# Designing an antibody Fv against a DUF3263 domain-containing protein

The target is a DUF3263 domain-containing protein: MAELTERDRAVLELEGRGWRTAGAKEQAIRQELGISATRYYQLLNALLDRAEALAHAPVLVNRLRRVRQQRREAR

The starting Fv, with each chain numbered sequentially: VH: QVQLVQSGAEVKKPGASVKVSCKAFGYTSDVYIAHWVRQAPGQGLEWVGWISMLEDDSRYAQKFQGRVTMTRDTSISTAYMELSRLRSDDTAVYYCARIDVAHQGGFSSWGQGTMVTVSS VL: DIQMTQSPSSVSASVGDRVTIACQASQYVSSNLNWYQQRPGKAPQLLIYAASNLASGVPSRFSGSGSGTDFTLTINSLQPEDFATYYCQQTYSTPWTFGGGTKLEIK

Computed backbone of the complex, before any changes:
Amino acid sequence: MAELTERDRAVLELEGRGWRTAGAKEQAIRQELGISATRYYQLLNALLDRAEALAHAPVLVNRLRRVRQQRREAR
Amino acid sequence: QVQLVQSGAEVKKPGASVKVSCKAFGYTSDVYIAHWVRQAPGQGLEWVGWISMLEDDSRYAQKFQGRVTMTRDTSISTAYMELSRLRSDDTAVYYCARIDVAHQGGFSSWGQGTMVTVSS
Amino acid sequence: DIQMTQSPSSVSASVGDRVTIACQASQYVSSNLNWYQQRPGKAPQLLIYAASNLASGVPSRFSGSGSGTDFTLTINSLQPEDFATYYCQQTYSTPWTFGGGTKLEIK
Repeated sequence: MAELTERDRAVLELEGRGWRTAGAKEQAIRQELGISATRYYQLLNALLDRAEALAHAPVLVNRLRRVRQQRREAR
Repeated sequence: QVQLVQSGAEVKKPGASVKVSCKAFGYTSDVYIAHWVRQAPGQGLEWVGWISMLEDDSRYAQKFQGRVTMTRDTSISTAYMELSRLRSDDTAVYYCARIDVAHQGGFSSWGQGTMVTVSS
Repeated sequence: DIQMTQSPSSVSASVGDRVTIACQASQYVSSNLNWYQQRPGKAPQLLIYAASNLASGVPSRFSGSGSGTDFTLTINSLQPEDFATYYCQQTYSTPWTFGGGTKLEIK
């Protein structure tokens, strides 16, 4: 199993931070990670499928997996 | 720890350009963005802008738009800031700095600074 | 742009004193407020991030508080190495802006 990269951990760290607005979060993504919001969510979504991400941030990853599943089912 | 080492001091005439470099040493995979901040003698700190080391994207403070260009060479873990059409009020120490995401946008590492003096 | 106003601009104090420095934002900045220490001739160093969290290696005599627009840095029991200039910085909205600085001088 490949370990999480430093960017993978940074994505999880930023996601776990409390955000008041989507705009504030997207600004932080650009200013702290130097990537687009689109790229960020692609990385995050891929991380949610990895056992290493679950082991690193279990509460966050489990919550995000549930949200993703609910969205898939609501269609 | 990441260390940031900047190019040496520069003396320039009004109208010239200057290009300052900032090389990252150590654990360079932690350098996602290089920020630039300047400080005129005896004055406070002023944010100039940032460049992404990952996606070749940049953002400049409005007052520098059109005069500043930030570039990078990822093969040597180096960021550059070029300021053109220099004026005497551009005399300042120019710092590069990086954010650590664990410090939530705080500049956790700073270069030693590069003095740029603009005089006739 | 969000303007950051620090007060006082300078303060004289003795070793052992308690010093409080204020920083006021012109607009709401949540807790996206950092404090830096800068000794003469040196680059700034991160002291406090997110209004109240100590950066790694910073002594516990430093503390930060506040949210929204009004923030405070407190130094309990000043030490000789604390005589420096202190800057607040907001990272809520670009351009990121710094306060004008507070110079802490030995009395």

All structures here are modeled, and the changes in binding estimated from them have not been tested by experiment.

## CDR-H2, CDR-H3 and the light chain

What does heavy L54Q + heavy A102R do to the starting design?

Computed binding goes up, and this variant becomes the template, the best design so far and the basis for further mutations. The starting design has no reliable placement on the target, so there are no old contacts to compare. Heavy Q54 in CDR-H2 now hydrogen-bonds to target R7 and the backbone of L33, and rests against I35. Heavy R102 in CDR-H3 lies against target E13. An amide offers hydrogen bonds that leucine's side chain cannot, and arginine suits an acidic neighbor, so either mutation may contribute.

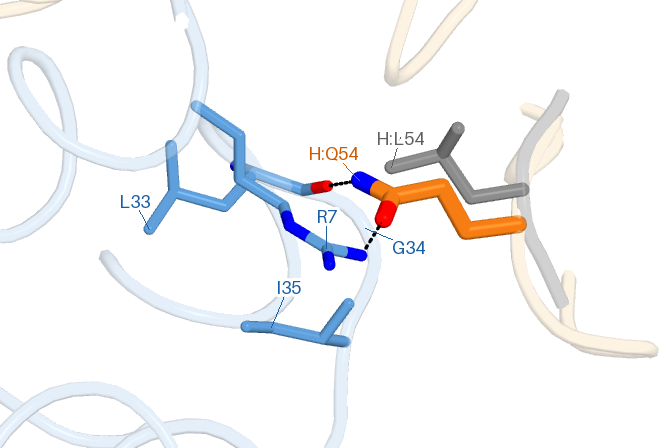
Heavy L54Q is shown with the old side chain in gray, the new one in orange, and target R7, L33, G34 and I35 in blue. Here and below, any dashes link polar atoms that lie close in one sampled model; the text goes by what most predictions agree on, which may be fewer bonds.

How does heavy Q104H + light Y92D fare?

The pair raises computed binding and is carried forward. Heavy H104 sits against target R17, as the glutamine did. In CDR-L3, light Y92 only grazed target Q27, and D92 holds no lasting contact in this model, although light Y28 now meets target R20. Added negative charge may suit this arginine-bearing region, but the contacts single out neither mutation.

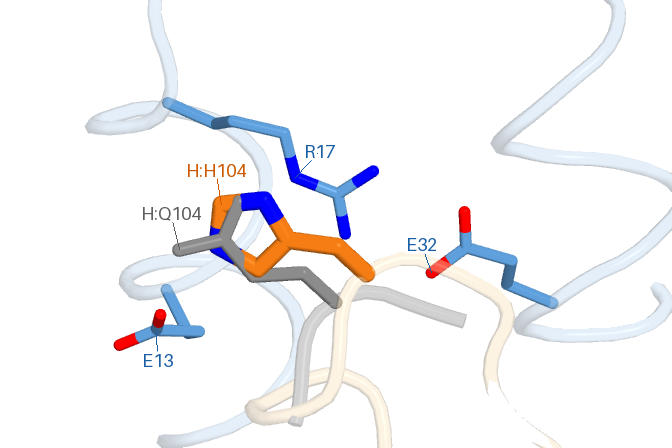
Heavy Q104H is shown with target E13, R17 and E32.

What happens with light Y28E?

Computed binding is essentially unchanged, so the template stays. The CDR-L1 tyrosine leaned on target R20, whereas glutamate finds no steady partner despite its complementary charge. Heavy Y32 also loses contact with target A10. Neither contact appears essential here.

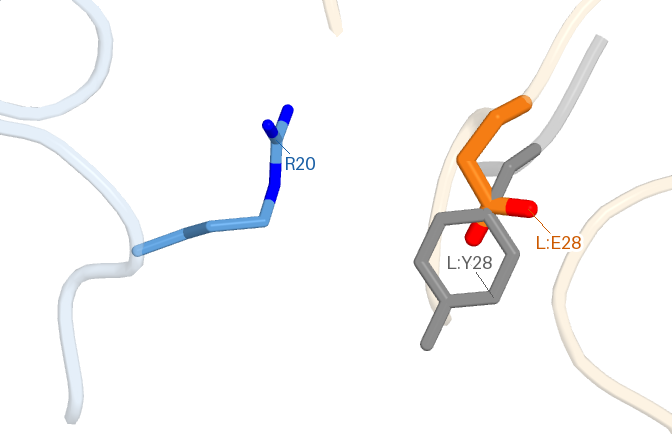
Light Y28E is shown with target R20.

Which way does heavy R102N + light Y28W move the design?

Computed binding goes down, and both mutations are dropped. The shorter, neutral heavy N102 hardly reaches target E13, light W28 gives up the tyrosine's contact with target R20, and heavy Y32 leaves target A10. Since light Y28E tolerates the latter losses, removal of the arginine is the likelier cause, though the bulky tryptophan could carry its own cost.

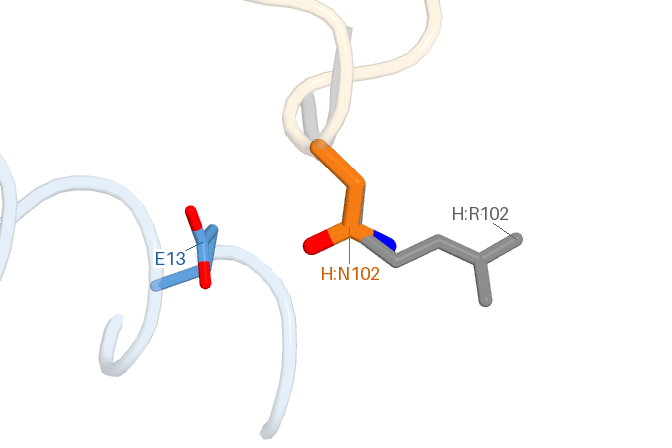
Heavy R102N is shown with target E13.

## Around CDR-H1 and CDR-H2

What is the effect of heavy T28H?

Computed binding holds level, and the template keeps its threonine. That CDR-H1 residue only brushes target E6, while the larger histidine settles against it. Meanwhile, heavy Y32 loses its contact with target A10. The gain and loss may cancel, or both may matter little.

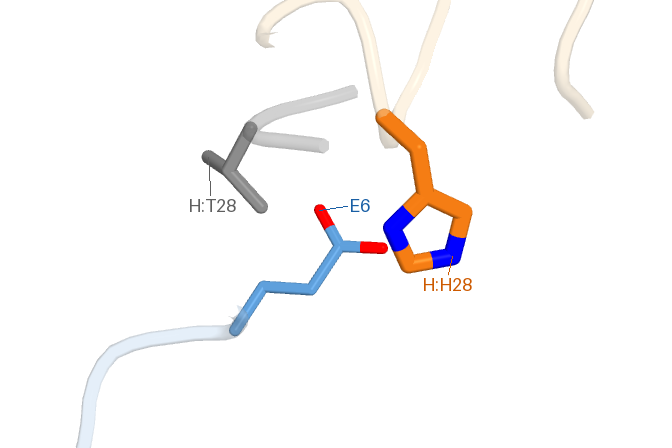
Heavy T28H is shown with target E6, with the old binder superimposed on the new pose.

How does heavy S52T + heavy R102K compare with the template?

This variant lowers computed binding and is set aside. Heavy S52 fits against target G34 and hydrogen-bonds to its backbone, but threonine loses that bond and most of the contact, perhaps because its extra methyl group crowds the site. Heavy K102 still lies against target E13.

Elsewhere, heavy D30 gains hydrogen bonds to target T5 and the R7 backbone, as does heavy W50 to target Q31. Heavy Y32, however, loses its bond to the target E6 backbone and its packing with A10 and L33. Even conservative mutations can rearrange an interface, and their separate effects are unresolved here.

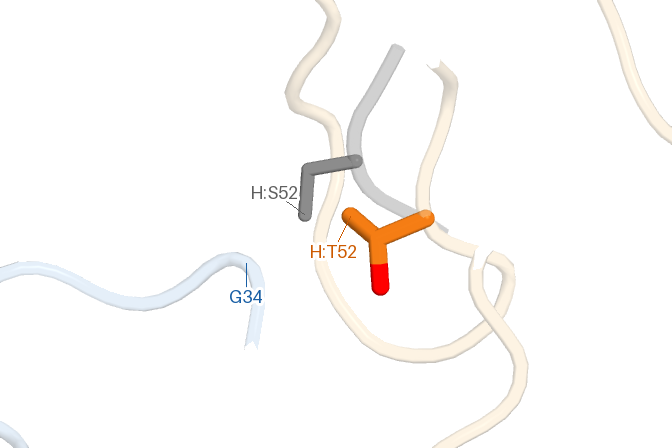
Heavy S52T is shown with target G34.

What follows from heavy A34V?

Computed binding rises, and V34 joins the template. Neither alanine nor valine at this CDR-H1 position keeps contact with the target, so direct contacts do not explain the result. Nearby heavy D30 does come to rest against target E6, suggesting that the larger side chain may adjust or support the loop from within.

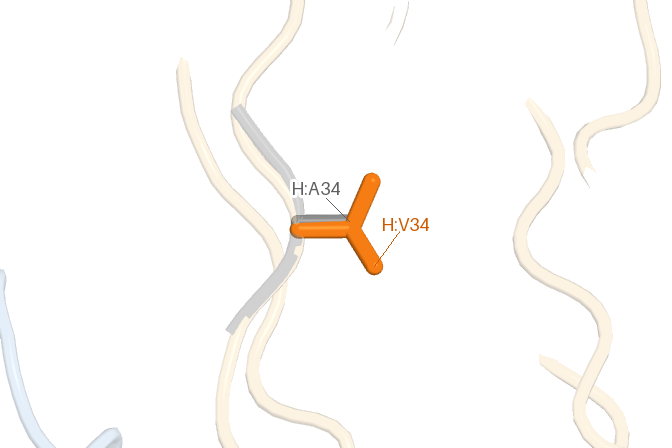
Heavy A34V is shown with no target residue near enough to be drawn.

Where does heavy Y32F take the design?

It sends computed binding up and becomes the new template. The tyrosine hydrogen-bonded to the backbone of target E6 and R7 and lay against R7 and L33. Phenylalanine gives up those bonds but nestles among target E6, R7, A10 and L33. Without the hydroxyl, the ring probably fits better against the nonpolar surface of A10 and L33, enough to outweigh the lost hydrogen bonds.

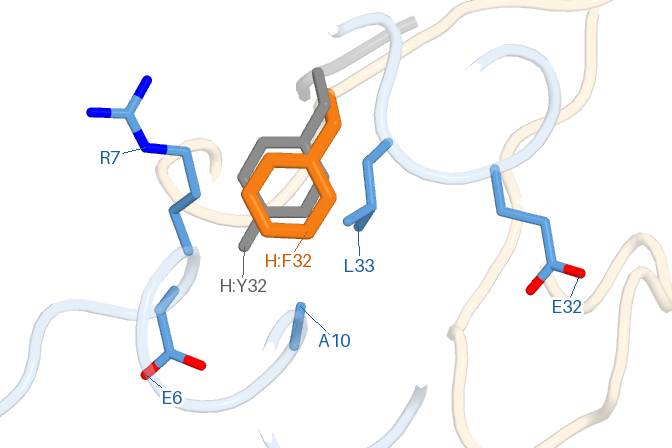
Heavy Y32F is shown with target E6, R7, A10, E32 and L33.

How does the design respond to heavy E55R?

Computed binding falls sharply, so E55 stays. This CDR-H2 glutamate lies against target I35 and hydrogen-bonds to the backbone of S36. With arginine, the Fv can no longer be placed reliably. A carboxylate can accept a hydrogen bond from a backbone amide, which arginine's side chain cannot, and the reversed charge may also be repelled by nearby target R39.

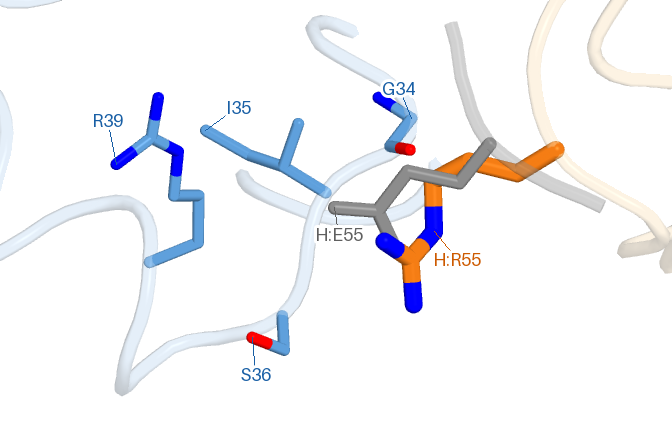
Heavy E55R is shown with target G34, I35, S36 and R39.

What comes of heavy F32R + heavy I33L?

There is a large drop in computed binding, and neither mutation is kept. Heavy R32 retains target L33 but loses the ring's contacts with E6, R7 and A10. Heavy L33 keeps the isoleucine's contacts with target Q31, E32 and G34 and adds target L33. Placing a flexible, charged side chain in the ring's partly nonpolar site is the more plausible cause, although it is not tested alone.

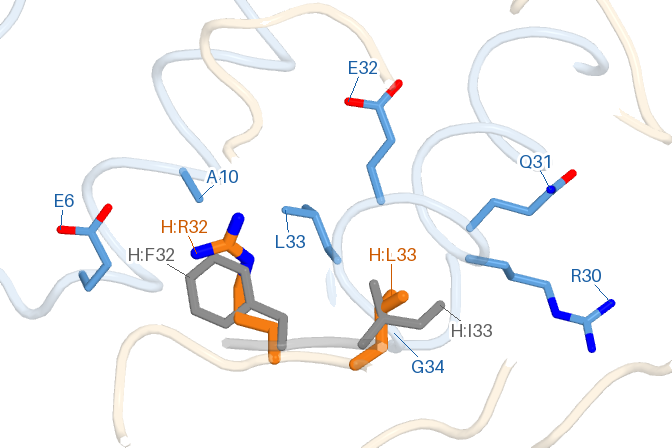
Heavy F32R + heavy I33L is shown with target E6, A10 and R30 through G34.

## CDR-H3, CDR-H1 and CDR-L1

What does heavy D100N + light Y28E do?

It leaves computed binding about where it was, and the template stands. Heavy position 100 has no persistent target contact as either acid or amide. Light E28 only skims target R20, where the tyrosine packed, and the backbone of heavy V101 loses its hydrogen bond to target R17. These losses seem tolerable, unless removing the aspartate's charge offsets them.

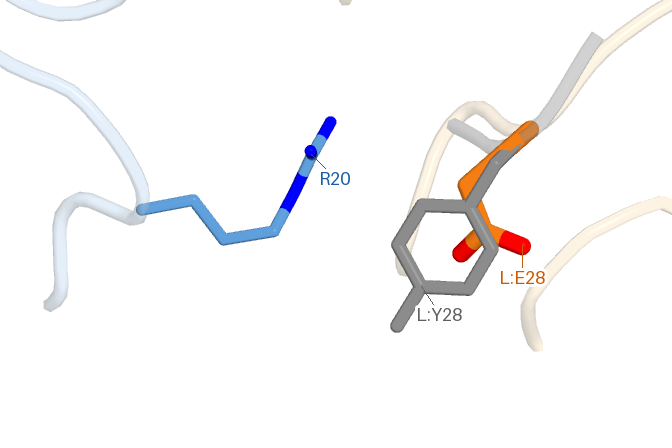
Light Y28E is shown beside target R20.

How does heavy I99D turn out?

Computed binding goes down steeply, and the mutation is discarded. Heavy I99, at the start of CDR-H3, rests against target E32, while the aspartate variant has no dependable bound arrangement. The mutation probably both removes nonpolar packing and sets one negative charge beside another.

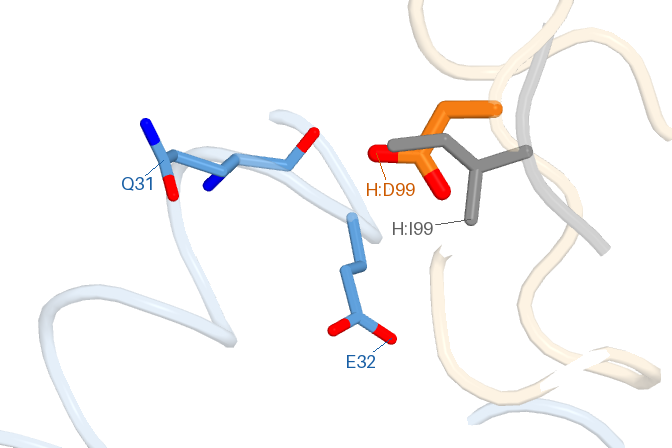
Heavy I99D is shown with target Q31 and E32.

What is the result of heavy I33A + light Y28E?

Computed binding shows no clear change, so the template is retained. Heavy I33 covered target Q31, E32 and G34, whereas alanine makes only glancing contact with Q31 and G34. Light E28 scarcely reaches target R20. Heavy Q54 picks up contact with target G34, which may compensate, but the isoleucine appears less important than its contacts suggest.

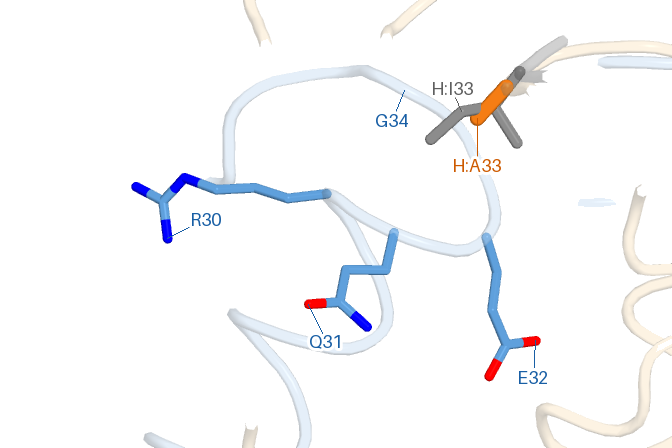
Heavy I33A is shown with target R30, Q31, E32 and G34.

Which way does heavy I99R go?

Computed binding declines, and I99 remains. Although opposite in charge to target E32, arginine touches it less than isoleucine does. Heavy F32 loses target A10, heavy V101 loses target E13, and heavy H35 loses its hydrogen bond to the target Q31 backbone. Heavy I33 gains target L33 and heavy V101 gains target E6, but heavy D100 also approaches the like-charged E6. With both aspartate and arginine disfavored, heavy position 99 seems to depend on nonpolar fit.

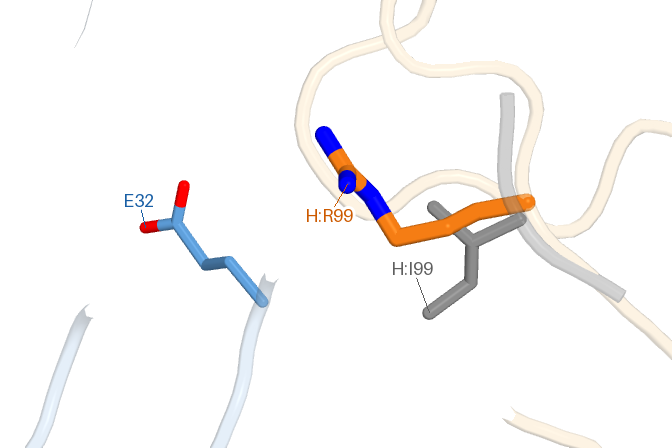
Heavy I99R is shown with target E32, with the old binder superimposed on the new pose.

What does light Y28E do alone on the current template?

Computed binding again stays about the same, and the tyrosine is kept. As on the earlier template, glutamate loses the contact with target R20 and forms no lasting replacement, which suggests that this contact contributes little.

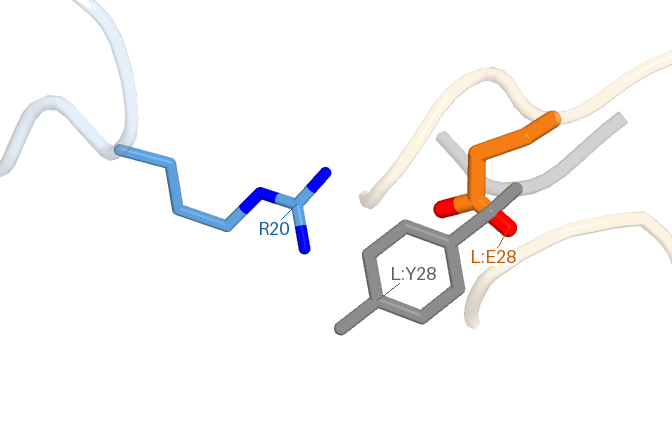
Light Y28E is shown together with target R20.

## The whole interface

The best design carries heavy Y32F + A34V + L54Q + A102R + Q104H and light Y92D. Its computed binding is far above that of the start, and its interface is modeled with confidence.

Its sequence is: VH: QVQLVQSGAEVKKPGASVKVSCKAFGYTSDVFIVHWVRQAPGQGLEWVGWISMQEDDSRYAQKFQGRVTMTRDTSISTAYMELSRLRSDDTAVYYCARIDVRHHGGFSSWGQGTMVTVSS VL: DIQMTQSPSSVSASVGDRVTIACQASQYVSSNLNWYQQRPGKAPQLLIYAASNLASGVPSRFSGSGSGTDFTLTINSLQPEDFATYYCQQTDSTPWTFGGGTKLEIK

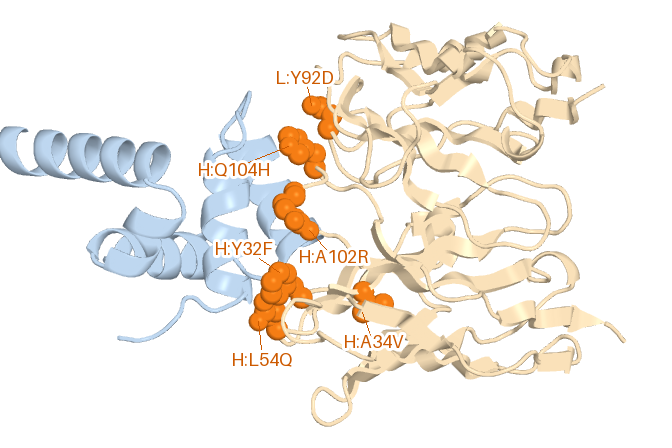
The final complex is shown with the target in pale blue, the binder in pale orange, and side chains that differ from the start as orange spheres.

The predictions favor a binder that covers the target's helical surface from E6 to L14 and follows the stretch from R30 to S36. Nonpolar side chains suit the center. Heavy F32 and V101 share target A10 and L33, while heavy I99 and light W96 lie against target E32. Behind the contact surface, valine is preferred to alanine at heavy position 34.

Polar groups engage the target's exposed backbone: heavy H35 bonds to target Q31, the small heavy S52 to target G34, and the acidic heavy E55 to target S36. Around them, heavy Q54 bonds to target R7, heavy R102 meets target E13, and heavy H104 meets target R17. In the final model, heavy D57 forms a salt bridge with target R30, as does light D92 with target R20. Of these polar positions, only heavy 55 is tested alone.

The predictions disfavor charge at heavy 99 and charge reversal at heavy 55. Paired mutations also argue, less directly, against arginine at heavy 32, threonine at heavy 52 and replacing heavy R102. Heavy positions 28, 33 and 100 and light position 28 appear more forgiving, though no variant that changes them raises computed binding.